The target is a glutaredoxin-like protein from Saccharomycetales, the budding yeasts. Its site is formed largely by surface loops and the helices beside them, and the binder is a nanobody of 124 residues.

Target sequence: MRISQYLLKSVTFYTRPQCGLCGTAKTNLMAAGKTVPFDYKEVNIDEPENKEFYDLYAFDVPVMKFEDGSSEKIVMHRITTEQAIETLNSL

Starting nanobody: QVKLEESGGGSVQTGGSLRLTCAASGRTEDIYVMGWFRQAPGKEREFVSGIVWSNGITGYADSVKGRFTISRDNAKNTVDLQMNSLKPEDTAIYYCAANTRSSGRPLAEYFQYWGQGTQVTVSS

Co-folded model of the target and the binder:
């Protein structure tokens, strides 16, 4: 049993106000949370304090960063609920 | 292949406005981002603005935010850069560029197709 991995799972959702794909991706991601719980963080990359993420992801939103404290995986543009569950479980 | 052709460059006084247009032809369905770079004498080519072709998401360099506006016309396969409140520091050759991959950053190495460039000169 790997309690520490389960307790440390998080997803950071990088978004912008002008993001047509972000609504659907967020809905699918949150549905996956009903199967595999995670801590959710949302980052608006248009805010001045988030410039480093703007420089990385401005054209590619939404960007979803899955983490468990030692591993990370990044998914861009679109995600299905099944893909989100699979990604969470593969950490 | 994608071909890019710029127009609209010229000379203007400080505080003036110019509008650049880039027309794309060829395999325009392959375009992910269209945008503008510029190169001043003795400097490296730098990102100015870009727009995601399919959904209209925009990006701007800090030095032009609030003064420049990028827009697209997918029916005409064109991208416009409206440049307002021009400063002498905006003087450069402006290049239209296209990124034809599925992701990328606002850096020249992520753009595969380039126009010939159009001169913008802003006098004091």
């Amino acid at each position: 049993m790997r309690i520490s991995q389960y307790l440390l799972k998080s997803v950071t959702f990088y978004t912008r106000p002008q993001c047509g794909l972000c609504g659907t991706a967020k809905t699918n991601l949150m549905a996956a949370g009903k199967t595999v719980p995670f801590d959710y963080k949302e980052v608006n990359i248009d805010e001045p304090e988030n410039k480093e993420f703007y420089d990385l992801y401005a054209f590619d939103v939404p960007v979803m960063k899955f983490e468990d404290g030692s591993s990370e995986k990044i998914v861009m543009h679109r995600i299905t609920t099944e893909q989100a569950i699979e990604t969470l479980n593969s950490l | 292949q994608v071909k890019l052709e710029e127009s609209g460059g010229g000379s203007v006084q400080t505080g003036g406005s110019l509008r650049l247009t880039c027309a794309a032809s060829g395999r325009t369905e392959d375009i992910y981002v269209m945008g503008w770079f510029r190169q001043a004498p003795g400097k490296e080519r730098e990102f100015v603005s870009g727009i995601v072709w399919s959904n209209g998401i925009t990006g701007y360099a800090d030095s032009v935010k609030g003064r420049f506006t990028i827009s697209r016309d997918n029916a005409k396969n064109t991208v416009d850069l409206q440049m307002n409140s021009l400063k002498p520091e905006d003087t450069a050759i402006y290049y239209c560029a296209a990124n034809t991959r599925s992701s990328g950053r606002p850096l020249a190495e992520y753009f595969q197709y380039w126009g010939q460039g159009t001169q913008v000169t802003v006098s004091s």

All structures and binding changes described here are computed, not measured. Numbering runs sequentially along each chain and follows no antibody scheme.

In the starting design, the nanobody's V33, F47, V52 and P106 gather around the target's F59, and its Y32 hydrogen bonds to the target's D60, H77 and F59 backbone. Other contacts reach the target's R16, K51, Y54 and L56. This design is the current lead, and each mutant is made from whichever design holds that place at the time.

The first mutant takes V to R at position 52, in CDR2. It is predicted to hurt binding severely. The valine rests against the target's F59, and with arginine there the nanobody has no reliable placement on the target. Trading a compact hydrophobic side chain for a long, charged one appears to be more than these surroundings can accommodate.

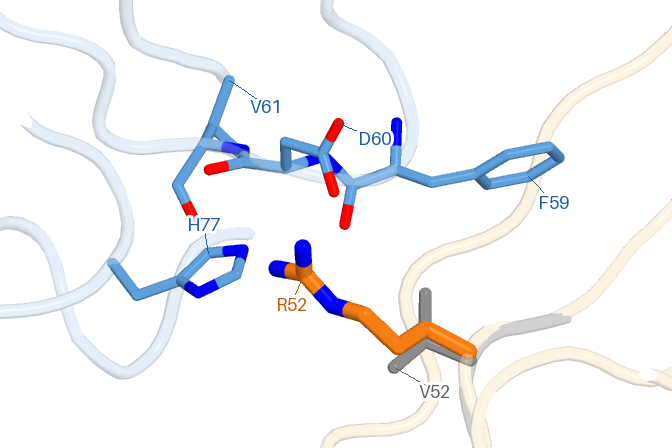
V to R at position 52, overlaid on the earlier pose near the target's F59, D60, V61 and H77, with the old side chain gray, the new one orange and target residues blue. Here and below, any dashes link polar atoms that lie close in one sampled model; a bond that most other predictions lack is treated as absent in the text.

T to L at position 58, also in CDR2, disfavors predicted binding. The threonine hydrogen bonds through its backbone to the target's R16, while the mutant does not dock convincingly. Leucine has the same backbone groups, so the cost may be indirect, with the small, branched threonine helping to hold this stretch in shape.

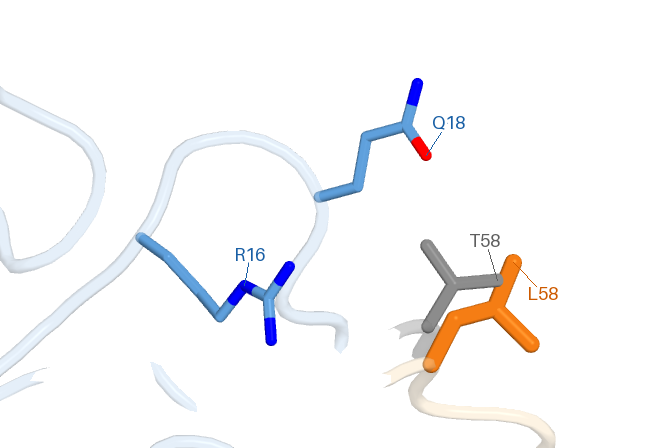
T to L at position 58, with the target's R16 and Q18.

E to D at position 29, V to I at position 52 and S to A at position 54, together: predicted binding is far below the current lead. Of the three original residues, only V52 has a steady contact, with the target's F59. The mutant's placement is uncertain, and although each substitution is chemically mild, none can be blamed individually.

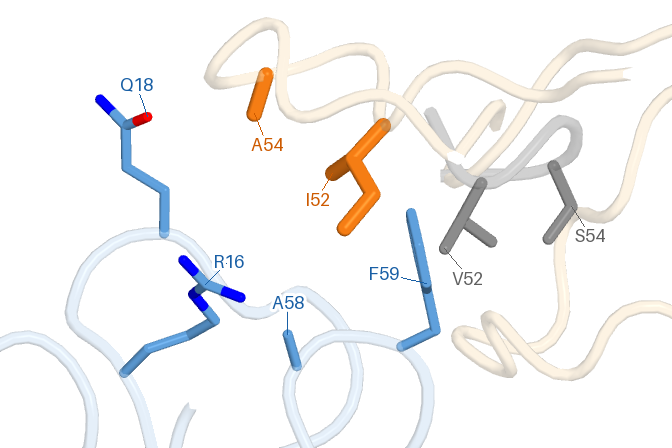
V to I at position 52 and S to A at position 54, with the target's R16, Q18, A58 and F59.

Consider R to K at position 105, in CDR3. It sharply weakens predicted binding. The arginine lies against the target's L56, and the lysine version finds no dependable pose. Since the charge is preserved, arginine's length or flat guanidinium group is probably what matters here.

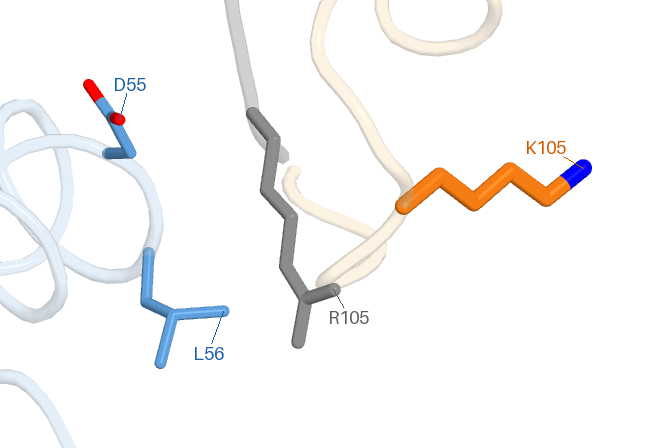
R to K at position 105, overlaid on the earlier pose beside the target's D55 and L56.

G to R at position 104, in CDR3, strongly disfavors binding in the model. The glycine's backbone hydrogen bonds to the target's D60. Arginine might seem a natural partner for that acid, but no credible complex forms. The loop may need glycine's small size or backbone freedom to approach so closely.

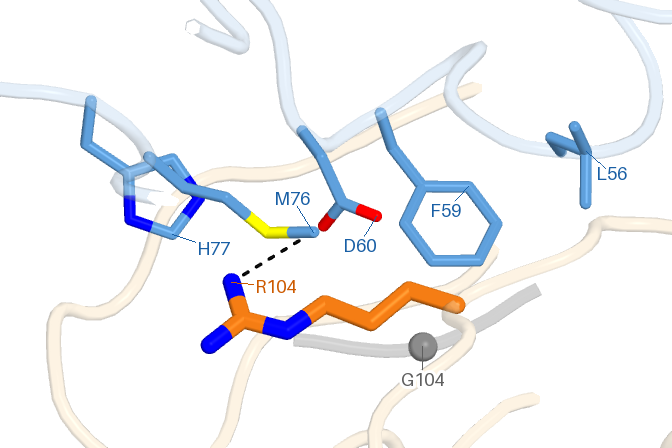
G to R at position 104, with the target's L56, F59, D60, M76 and H77.

Y to Q at position 32, G to L at position 59 and S to Y at position 102: predicted binding falls steeply. The mutant loses the CDR1 tyrosine and its hydrogen bonds. It also adds bulk where the nanobody's G59 grazes the target's Y54 and F59, and where its S102 grazes D60 and H77. Crowding is plausible, but the pose is unresolved and the effects cannot be separated.

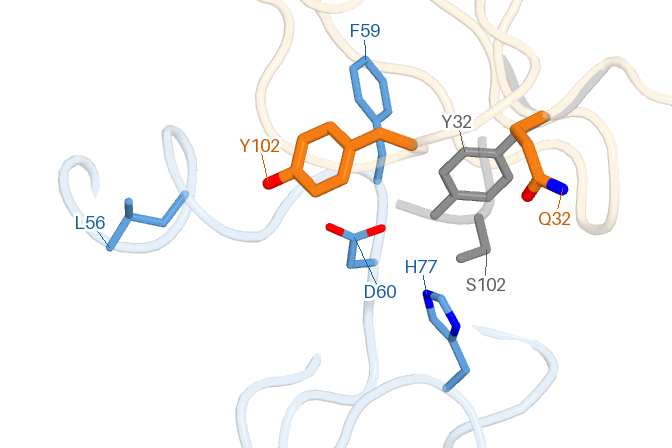
Y to Q at position 32 and S to Y at position 102, overlaid on the earlier pose near the target's L56, F59, D60 and H77.

Next come I to T at position 31, V to R at position 52 and I to L at position 57. The combination is predicted to help binding, and it becomes the current lead. The new R52 hydrogen bonds to the backbone of the target's F59 and V61 and leans on H77. Where the isoleucine at 57 only brushed the surface, leucine settles against the target's R16, Q18 and F59. The nanobody's Y32 also gains contact with F59, while position 31 makes no steady contact in either form.

Arginine is well suited to donating hydrogen bonds to exposed backbone carbonyls, yet the same substitution fared badly alone. Its value evidently depends on one or both companions. Leucine's different branching may let CDR2 seat differently, though no mutant isolates that effect.

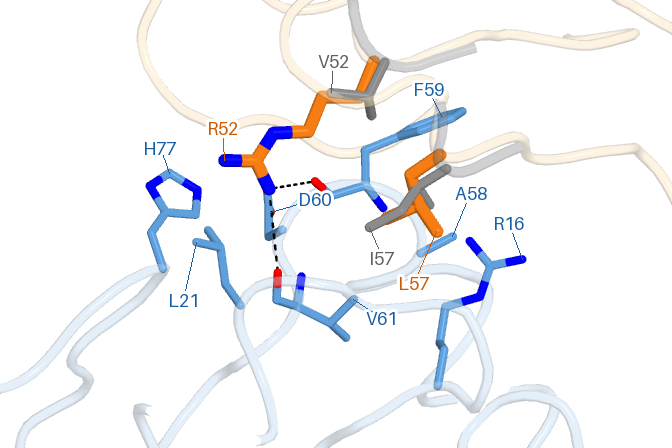
V to R at position 52 and I to L at position 57, with the target's R16, L21, A58, F59, D60, V61 and H77.

S to N at position 103, in CDR3, disfavors predicted binding. Both residues only skim the target's D60 and M76, so the larger amide adds no contact. Elsewhere, the nanobody's K65 meets the target's Y54 while Y32 loses its packing against F59, which suggests a small, unhelpful shift of the whole binder.

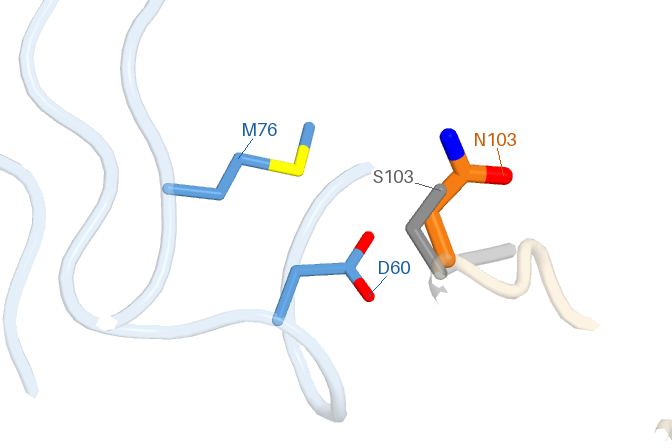
S to N at position 103, with the target's D60 and M76.

N to D at position 55 of the binder: predicted binding rises, and this CDR2 substitution is carried forward. The asparagine has no lasting contact, whereas the aspartate sits against the target's G20 and hydrogen bonds to the backbone of G20 and L21. A helix begins here, and the free amide groups at a helix start are good partners for a carboxylate, which likely explains the gain. The nanobody's R52 also trades the target's H77 for L21 and F59, and its L57 reaches C19.

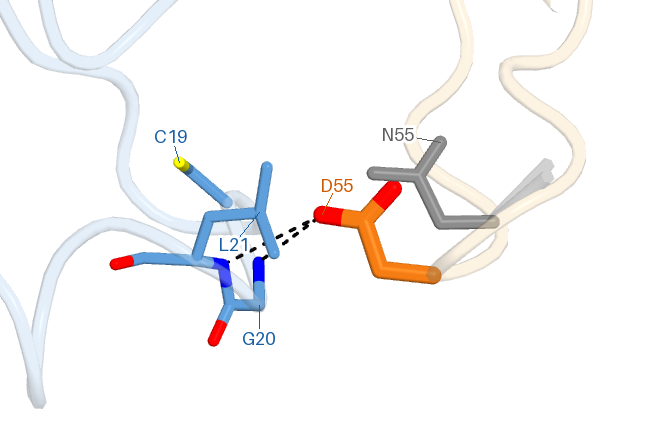
N to D at position 55, with the target's C19, G20 and L21.

Now take R to K at position 52, G to I at position 59 and G to R at position 104. They are predicted to hurt binding badly, and no trustworthy pose emerges. Lysine would struggle to reproduce arginine's bridge between the target's F59 and V61 backbone, and both glycines give way to bulky residues close to the target. The substitution at 104 was already damaging alone, so this mutant says little about the other two.

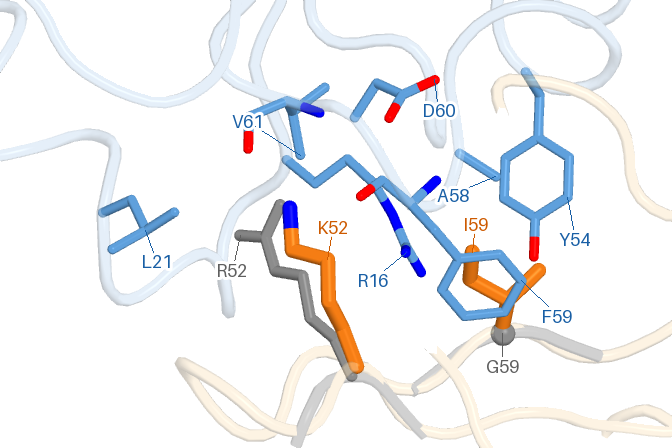
R to K at position 52 and G to I at position 59, overlaid on the earlier pose near the target's R16, L21, Y54, A58, F59, D60 and V61.

R to H at position 52 strongly disfavors predicted binding. Histidine still touches the target's F59 but makes neither backbone hydrogen bond and misses L21, presumably because it is too short. The loss spreads through CDR2, as the nanobody's D55 lets go of the target's G20 and its L57 leaves C19.

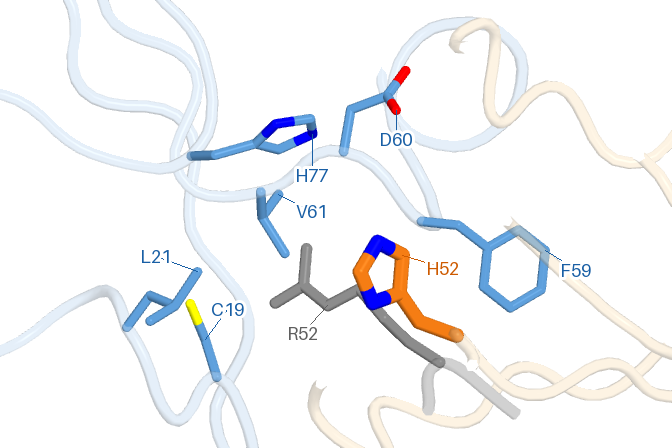
R to H at position 52, with the target's C19, L21, F59, D60, V61 and H77.

Q to D at position 112, in CDR3: predicted binding goes up, making this the current lead. Neither residue has a steady contact with the target, so the local contacts do not explain the result. Earlier in the loop, however, P106 now meets the target's L56, and L107 lies against F59 and forms a backbone-to-backbone hydrogen bond with the target's D55. The nanobody's Y32 gives up its bond to D60. The aspartate may act by favoring a different CDR3 conformation.

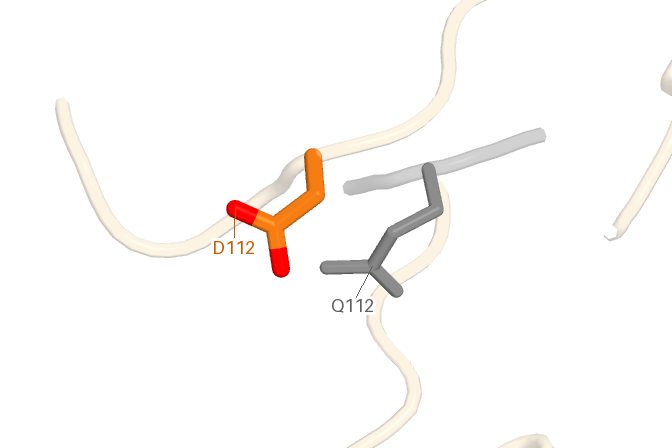
Q to D at position 112, with no target residue near enough to be drawn.

Consider P to D at position 106. It is predicted to hurt binding. The proline ring rests on the target's L56, while aspartate makes only glancing contact with L56 and the target's D55. The likely costs are a lost nonpolar contact, a looser loop and a negative charge placed near another.

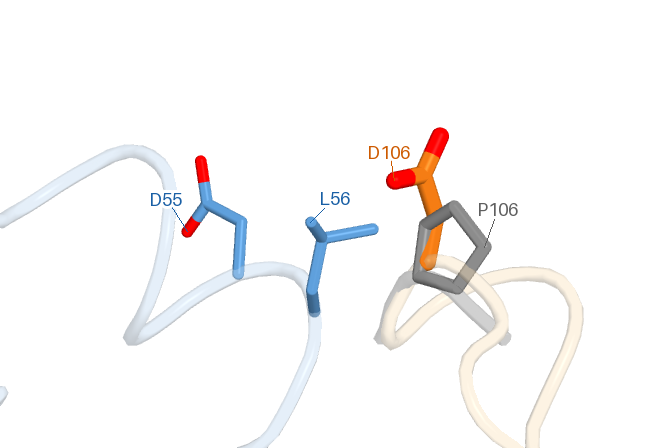
P to D at position 106, with the target's D55 and L56.

R to V at position 52, G to V at position 104 and L to W at position 107 strongly disfavor predicted binding as a set. V52 touches the target's F59 but lacks arginine's hydrogen bonds, and V104 loses even the glycine's light contacts. W107 lies against the target's F59 and D60 and bonds to D60 through its backbone, giving up leucine's contacts with the target's Y54 and D55. The nanobody's D55 also leaves G20, and P106 leaves L56. With both loops disturbed, the tryptophan cannot be judged separately.

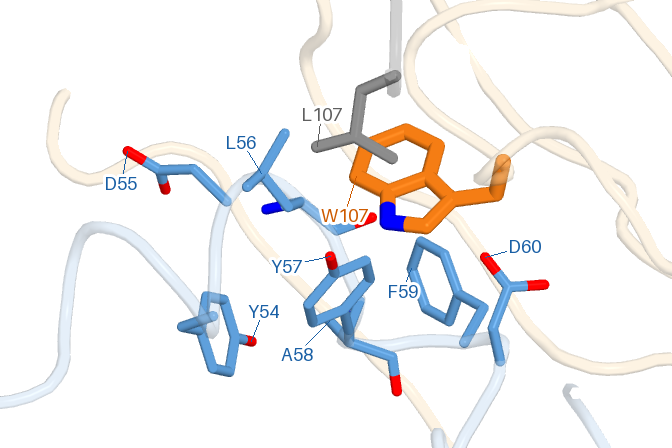
L to W at position 107, with the old binder overlaid on the new pose and the target's Y54, D55, L56, Y57, A58, F59 and D60.

Y to L at position 32, in CDR1: predicted binding is about level with the current lead, which stays in place. The tyrosine touches and hydrogen bonds to the target's H77, while leucine has no persistent partner. That contact appears dispensable in this design, perhaps because CDR2 and CDR3 now supply most of the hold.

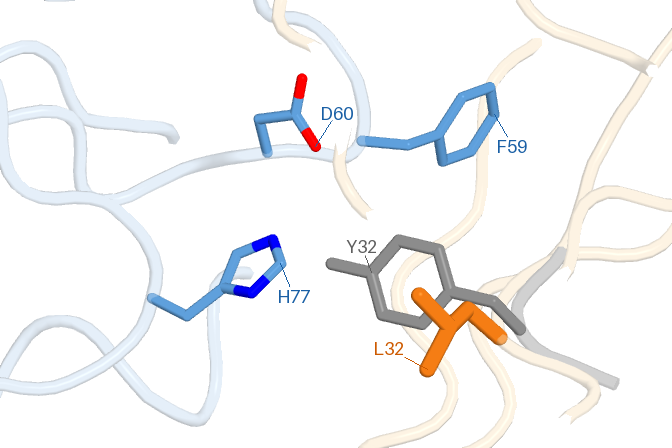
Y to L at position 32, with the target's F59, D60 and H77.

Next is G to R at position 50, in CDR2. It is predicted to hurt binding heavily. The glycine sits just within reach of the target's F59, and the mutant cannot be placed with confidence. The absence of a side chain probably leaves room for the phenyl ring, room that arginine would fill.

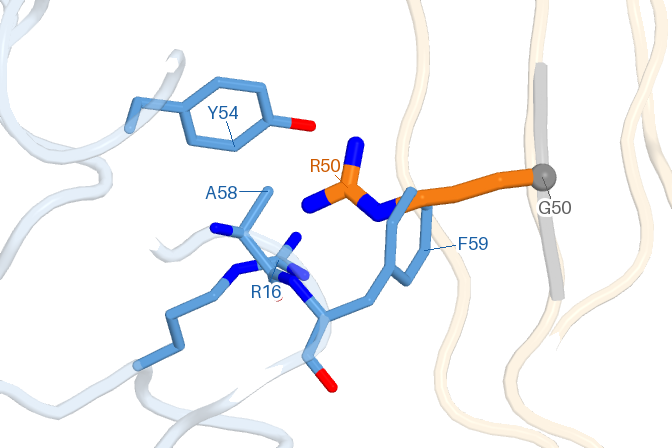
G to R at position 50, overlaid on the earlier pose near the target's R16, Y54, A58 and F59.

Y to D at position 110, in CDR3, disfavors binding in the model. The tyrosine lies against the target's F59 and D60 and hydrogen bonds to D60. Aspartate keeps none of this and may be repelled by that acid. The nanobody's Y32, G104 and R105 pick up contacts, but these apparently do not compensate, as its D55, L57 and P106 lose packing against the target's G20, Q18 and L56, respectively.

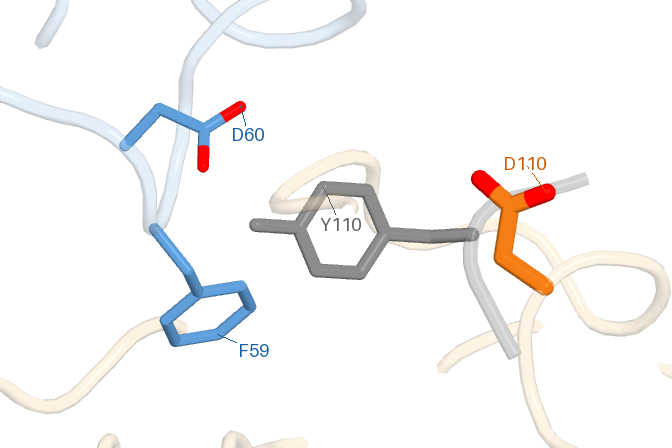
Y to D at position 110, with the target's F59 and D60.

L to R at position 107: predicted binding is down against the current lead. Leucine fits against the target's Y54 and F59 and pairs its backbone with the target's D55, whereas arginine makes no steady contact. This aromatic patch seems to suit a nonpolar side chain. The neighboring P106 and Y110 lose contacts too, and new ones from the nanobody's Y32, S102 and R105 do not restore the prediction.

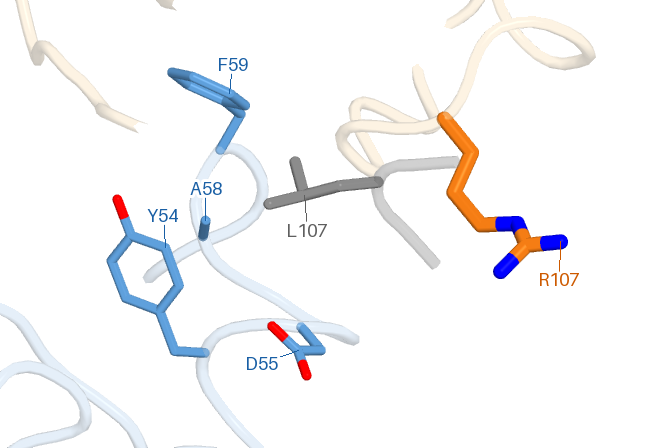
L to R at position 107, with the target's Y54, D55, A58 and F59.

Take R to V at position 52 by itself, a return to the starting residue. It is predicted to hurt binding greatly. Valine touches the target's F59, but the L21 contact and the hydrogen bonds to the F59 and V61 backbone are gone. The nanobody's D55 releases G20, as it did with histidine at 52, and L57 releases R16. In this background arginine appears to anchor the whole of CDR2, and its removal could be enough to explain the earlier triple mutant containing V52.

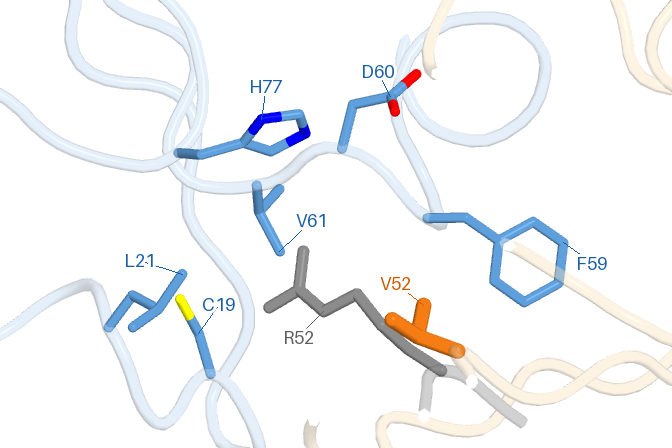
R to V at position 52, with the target's C19, L21, F59, D60, V61 and H77.

The best design overall carries I to T at position 31, V to R at position 52, N to D at position 55, I to L at position 57 and Q to D at position 112. It is predicted to bind far better than the starting nanobody, with a confidently modelled interface.

Final nanobody: QVKLEESGGGSVQTGGSLRLTCAASGRTEDTYVMGWFRQAPGKEREFVSGIRWSDGLTGYADSVKGRFTISRDNAKNTVDLQMNSLKPEDTAIYYCAANTRSSGRPLAEYFDYWGQGTQVTVSS

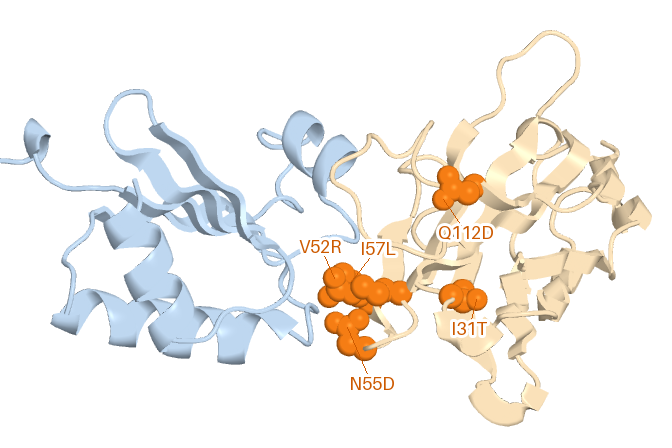
The whole final complex, with the target pale blue, the binder pale orange and side chains that differ from the start shown as orange spheres.

The predictions favor a binder that surrounds the target's F59 with nonpolar and aromatic side chains, here V33, F47, L107 and Y110, and leaves space with glycine at 50. In CDR2 they favor arginine at 52 to bond with the target's F59 and V61 backbone, aspartate at 55 for the helix start at G20, leucine at 57 along R16, Q18 and C19, and threonine at 58. These residues are best kept together, since arginine at 52 is unfavorable when added alone to the starting design.

In CDR3 the predictions favor proline at 106 against the target's L56, leucine at 107 against Y54 and F59, and tyrosine at 110 to cover F59 and bond to D60. Aspartate at 112 seems to help indirectly, while position 32 tolerates leucine. They argue against shortening R52 once CDR2 is seated, adding bulk at 50, 103 or 104, replacing R105 with lysine in the starting design, and putting charge in place of the residues at 106, 107 and 110.